Biochemist: The target is 7,8-dihydroneopterin aldolase from Verrucomicrobiota: MNDMIEINDLEVHFKVGVPDEERAVAQKLLITIRLYLDFEQAASTDDLNHTIDYYRLTRDLIEWGNHREWKLIETLASHIAEWVLRDFQPARVEIQIKKFILPDTQFVGVSIERSRQ

The starting nanobody, numbered sequentially along its chain, is: EVQLVESGGGLVQPGGSLRLSCAASGFDFGEYLMSWVRQAPGKGLEWVAVIFNGRNSTDYVDSVKGRFTISRDNAKKSLYLQMNSLRAEDTAVYYCARGGGIYSDDDGGGLGVRGQGTLVTVSS

Here is the predicted structure of the unmutated complex.
């Protein structure tokens, strides 16, 4: 299926990085989340119970990440995907994270895709 | 008025267990993620565990993984922390908190929404 909800470039300030000094201070990341689900029931009922509550998803992600650390943004992306699949149950999720640490590029990013099993 | 009331603290020997409870009132408990935070004597607040408001997703600080279990009962508006294999370094006042714990859920940065705490002492 190709129906999806996109949360584009959610700005967060998380403690990430392999070096201790980089990870000690929260840094800006932009997180894109694409949630794949069939819109048919939501469209026929106009009911939040048949779609994904992206307000709750984004609030909870920010609150969770503000007290957590990761060394690798790959790990952060994987943890977000696991949580989203478990708690929000899309058929498929895509996560992209942009990190702005390197001076000679616009960003370094990771992209992953995960599906329910 | 929002209230969180912790209970279940006490004195326990190393290797022992305690179960903490938190009774919530004055807000839509099931709408929020909930946390346990702790403060050891003379130290700052440390986040311990979180439980999301969805399908029981949880996360823990590394030092308690495998020993502590956070849970909730939305019908009873209650949050729990099962603490097993307790160590002396777990000695702290434990607080139940709405949201991410150490930070205010309204970005206030001050006291946040948390209870008055329950003391856990792990000592021989």

Structural biologist: All structures and binding outcomes here are computed rather than measured.

Biochemist: How do the binder mutations Y32L, F52Y, G100H and Y103R change affinity?

Structural biologist: Binder Phe52, in CDR2, rests against target Asp60, Trp64 and Trp83, while the other three only graze the target. Predicted affinity falls sharply, and no reliable pose emerges. An added hydroxyl may suit those tryptophans poorly, but any of the four could be responsible.

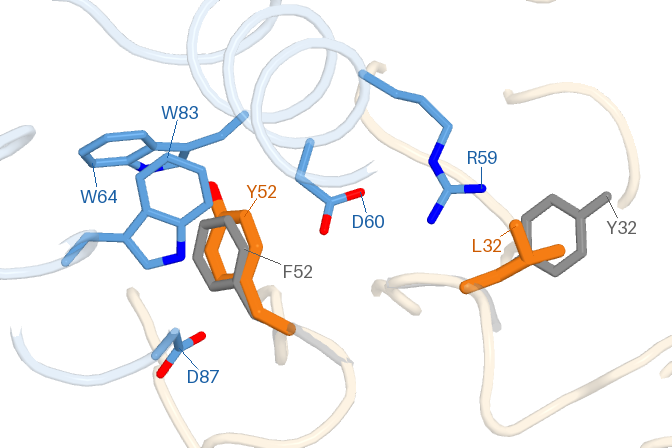
F52Y and Y32L overlaid on the earlier pose near target Arg59, Trp64 and Trp83, with old side chains gray, new ones orange and target residues blue. Dashes in these pictures mark polar contacts in a single prediction; the text follows the consensus of the predictions, so the two can differ.

Biochemist: Would G99R with D105H move the binder forward or backward?

Structural biologist: Both original CDR3 residues lightly touch target Glu63. The prediction is a long way backward, with no dependable pose. Arginine could complement that glutamate, but may not fit where glycine sits.

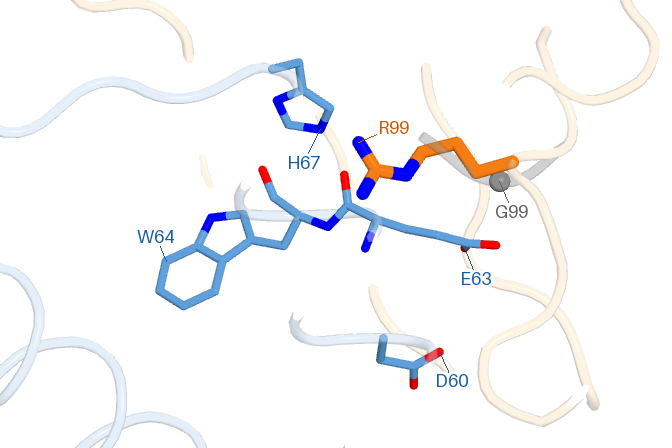
G99R overlaid on the earlier pose near target Glu63, Trp64 and His67.

Biochemist: How would you characterise Y32D with N53Q?

Structural biologist: Binder Tyr32, in CDR1, brushes target Arg59, and Asn53, in CDR2, lies against target Arg56. Predicted binding is essentially unchanged, so the start remains the running best. Binder Asp32 and Glu31 form salt bridges to target Arg59 and Arg56 respectively, and binder Gln53 adds a hydrogen bond to target Asp60. These polar gains may only repay the cost of shedding water.

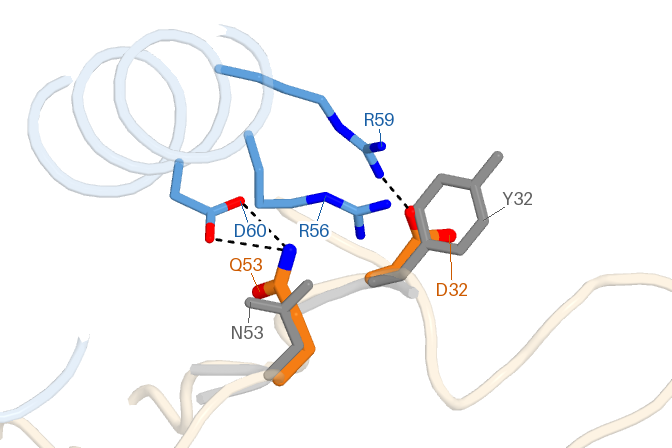
N53Q and Y32D with target Arg56, Arg59 and Asp60.

Biochemist: How does V50I with N53T compare with the running best?

Structural biologist: In CDR2, Val50 meets target His67 and Asn53 meets target Arg56. The variant is predicted to outperform the start, so both mutations carry forward. Binder Ile50 reaches target Trp64, while Thr53 keeps its packing and hydrogen-bonds to target Asp60, which binder Phe52 releases. Framework Trp47 gains a hydrogen bond to the target's His67 backbone. Isoleucine's extra carbon may fill space beside the tryptophan, though neither mutation is tested alone.

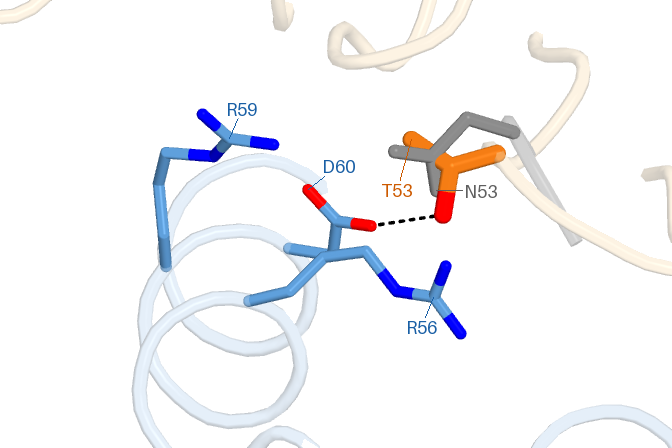
N53T with target Arg56, Arg59 and Asp60.

Biochemist: What do G100D and D107G do to affinity?

Structural biologist: In CDR3, the Gly100 backbone hydrogen-bonds to target Glu63, while Asp107 has no lasting contact. Predicted affinity rises, and both mutations are kept. Asp100 itself only skims the target, but the binder's Gly101 and Ile102 backbones now bond to target Glu63 and Asn66, and binder Tyr32 settles against target Arg59. The pair may help the loop present its backbone to that helix.

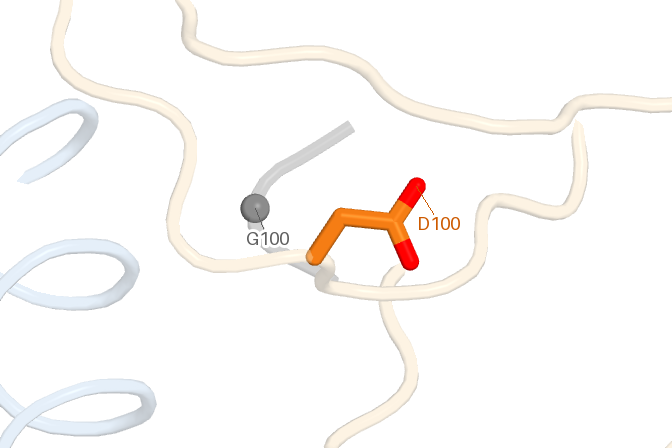
G100D, with the old binder overlaid on the new pose.

Biochemist: Do L33F, G54E, D59R and Y103F gain or lose ground?

Structural biologist: Binder Leu33 contacts target Asp60 and Glu63, Gly54 grazes the target, and Tyr103 leans on target His13. Binder Asp59 hydrogen-bonds to target Trp64 and forms a salt bridge with target Arg68. The variant loses a lot of ground in the prediction and has no convincing pose. Reversing Asp59's charge beside an arginine is a plausible cause, though not an isolated one.

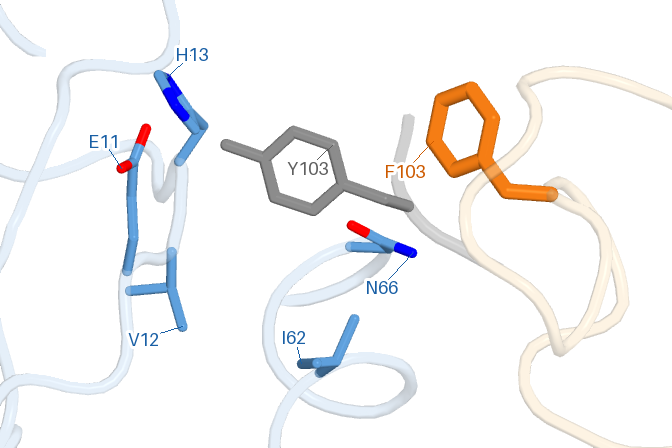
Y103F overlaid on the earlier pose near target Glu11, His13 and Asn66.

Biochemist: What is the binding outcome of G54A, N56I, D59N and L111Y?

Structural biologist: Binder Gly54 skims target Arg56 and Asp87, binder Asn56 and Leu111 lack stable contacts, and binder Asp59 holds target Trp64 and Arg68. Predicted binding is severely impaired, and the pose is uncertain. Asparagine resembles aspartate in shape but cannot form its salt bridge, again suggesting that the charge matters.

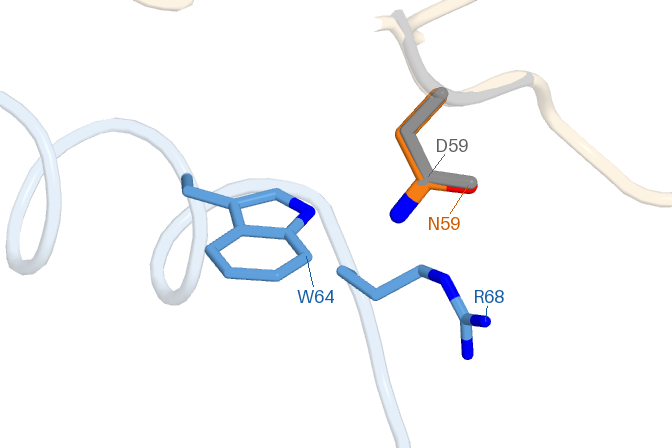
D59N overlaid on the earlier pose near target Trp64 and Arg68.

Biochemist: How do I50V, T53S, N56G and G107Y fare against the running best?

Structural biologist: Binder Ile50 contacts target Trp64, and Thr53 at this stage packs against and hydrogen-bonds to target Arg56. The other two have no steady partner. The variant is predicted to roughly match the running best and is not kept. Val50 loosens its contact, while Ser53 bonds to target Asp60, so a small hydroxyl side chain may suffice there.

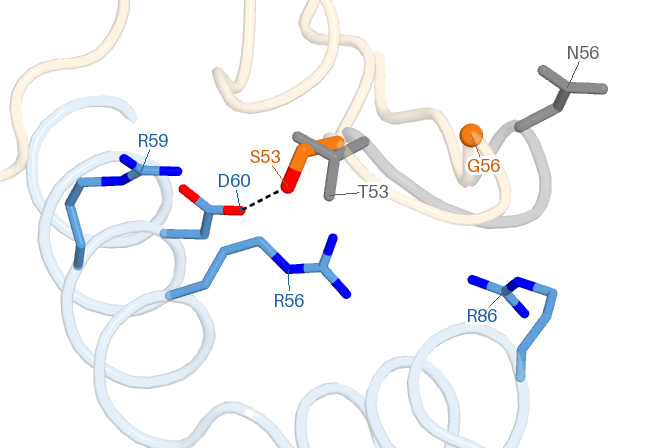
T53S and N56G with target Arg56, Asp60 and Arg86.

Biochemist: How does affinity respond to G99Y with L111Y?

Structural biologist: In CDR3, Gly99 brushes target Arg59 and Glu63, and Leu111 holds nothing on the target. Predicted affinity drops steeply, with no trustworthy pose. Both bulky replacements of Gly99 accompany large losses, hinting at limited room, although L111Y also appears in two poor variants.

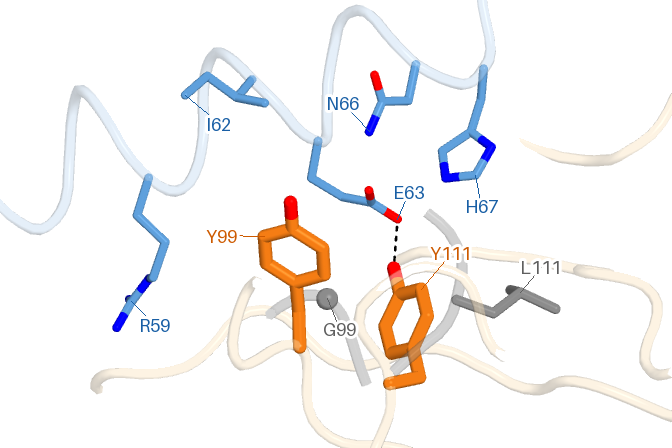
G99Y and L111Y with target Arg59, Glu63 and His67.

Biochemist: Which way does D59Y with G110R take the binder?

Structural biologist: Binder Asp59 links target Trp64 and Arg68, while Gly110, in CDR3, grazes target Glu63 and His67. Predicted binding worsens greatly, leaving the pose unresolved. Tyrosine, like arginine and asparagine, removes the negative charge facing target Arg68, which could explain all three steps.

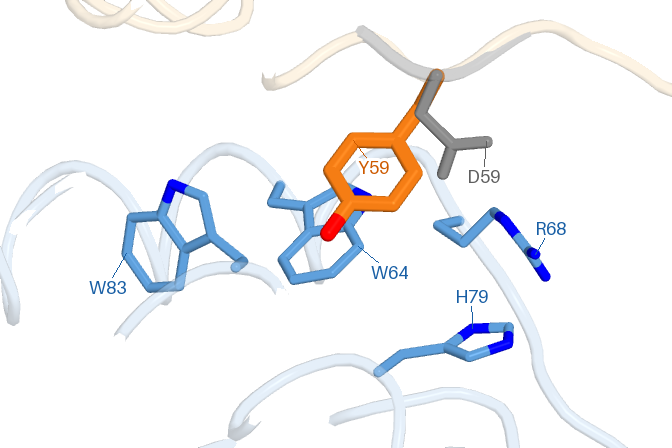
D59Y overlaid on the earlier pose near target Trp64, Arg68 and Trp83.

Biochemist: How would you describe binding with S57L and G101A?

Structural biologist: Binder Ser57 hydrogen-bonds to target Asp87, and the binder's Gly101 backbone to target Glu63. Modelled binding is heavily impaired, with no reliable placement. Leucine has no hydroxyl to offer, and alanine may restrict a backbone shape that glycine allows. Either could matter.

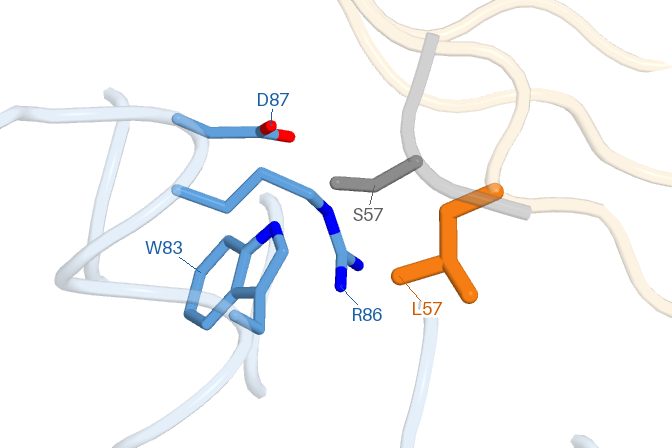
S57L with target Trp83, Arg86 and Asp87.

Biochemist: Where do L33H, I50S, N56W and G107F stand against the running best?

Structural biologist: Binder Leu33 lies against target Asp60 and Glu63, and Ile50 against target Trp64, while the others lack regular partners. The variant is expected to underperform by a wide margin, and its pose is unclear. Making two hydrophobic contact residues polar may undermine packing along the target helix.

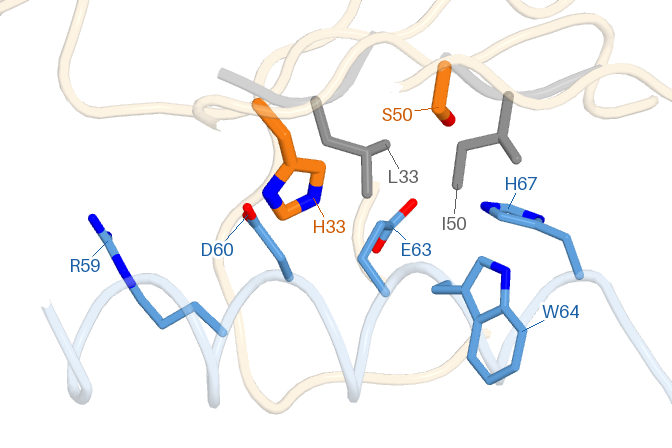
L33H and I50S with target Asp60, Glu63 and Trp64.

Biochemist: How do G54K and G101H affect affinity?

Structural biologist: Binder Gly54 lightly touches target Arg56 and Asp87, and Gly101 makes its backbone bond to target Glu63. Computed affinity is far lower. The pose shifts: binder Lys54 meets target Arg56 and Phe88, but His101 makes no stable contact, and binder Tyr32 and Leu33 leave target Arg59 and Asp60. As with alanine, a side chain at position 101 may disturb the loop.

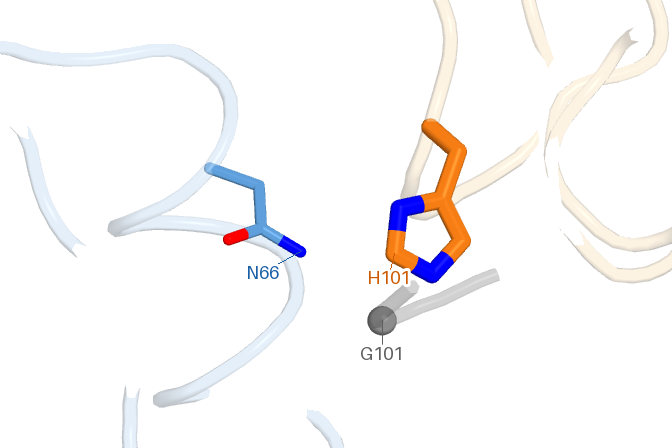
G101H near target Asn66, with the old binder overlaid on the new pose.

Biochemist: Would L33V, R55N, N56Y and S57N be an advance or a setback?

Structural biologist: Binder Leu33 contacts target Asp60 and Glu63, and Arg55 rests on target Arg86 and bonds to target Gln89. Binder Asn56 has no firm contact, and Ser57 bonds to target Asp87. The prediction is a large setback. Binder Asn57 keeps that bond, but Val33 retains only target Glu63, and Asn55 loses both partners. Binder Tyr32, Trp47 and Ile50 also lose their packing with target Arg59, Arg68 and Trp64, so the cost may lie in widespread loosening.

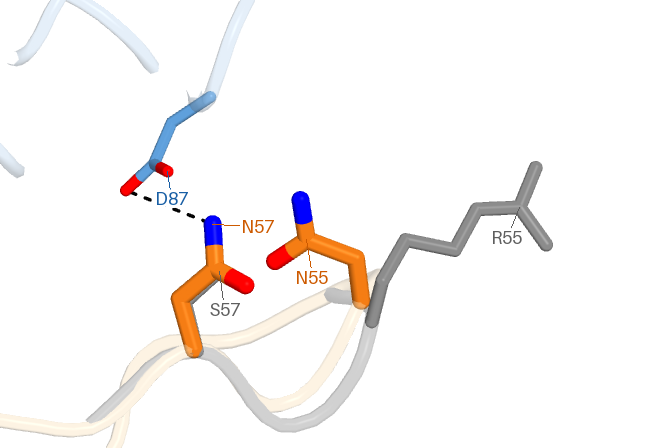
S57N and R55N near target Asp87, with the old binder overlaid on the new pose.

Biochemist: What happens to binding with R55W, S104N, D106E and G110I?

Structural biologist: Binder Arg55 engages target Arg86 and Gln89. In CDR3, Ser104 brushes target Asn66, Gly110 brushes target Glu63 and His67, and Asp106 has no steady partner. Predicted binding improves, and all four are kept. Trp55 has no lasting contact and the other three touch only lightly, so their own contacts don't explain the gain. Binder Tyr103, however, adds packing and a hydrogen bond with target Glu11, perhaps because the loop settles differently.

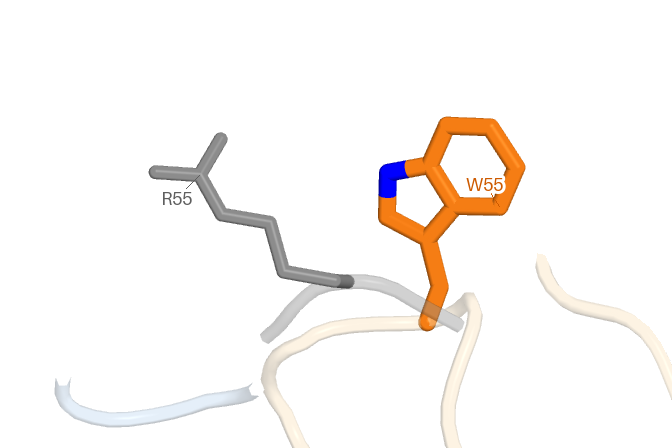
R55W, with the old binder overlaid on the new pose.

Biochemist: Which design is best overall?

Structural biologist: The one carrying V50I, N53T, R55W, G100D, S104N, D106E, D107G and G110I. It is predicted to bind far better than the start, with a confidently modelled interface.

Its sequence is: EVQLVESGGGLVQPGGSLRLSCAASGFDFGEYLMSWVRQAPGKGLEWVAIIFTGWNSTDYVDSVKGRFTISRDNAKKSLYLQMNSLRAEDTAVYYCARGDGIYNDEGGGILGVRGQGTLVTVSS

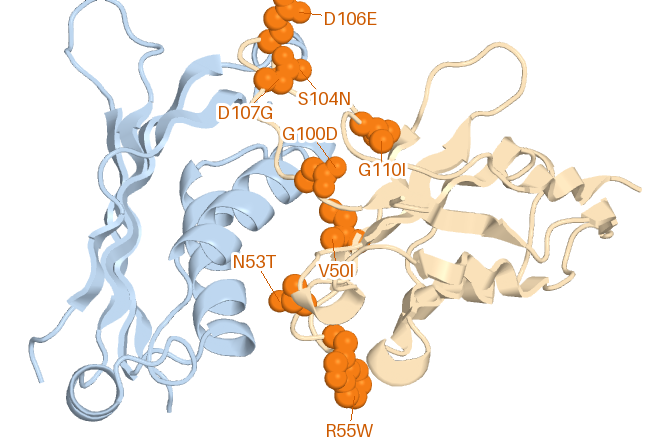
The final complex, with the target pale blue, the binder pale orange and side chains that differ from the start as orange spheres.

Biochemist: What does this target want from a binder?

Structural biologist: The predictions favor hydrophobic packing along its helices: binder Leu33 against target Asp60 and Glu63, Ile50 against target Trp64 and His67, Phe52 against target Trp64 and Trp83, and Trp47 against target His67 and Arg68.

Around that patch, they favor aspartate at binder position 59 for target Trp64 and Arg68, and small hydroxyl residues at 53 and 57, near target Arg56 and Asp87. In CDR3, they favor backbone bonds from Gly101 and Ile102 to target Glu63 and Asn66, with Tyr103 offering its ring and hydroxyl to Glu11 and His13 on a target strand.

They disfavor removing the binder's negative charge at 59, adding side chains at 99 or 101, and making 33 and 50 polar. Every step combines mutations, so each of these preferences remains an inference.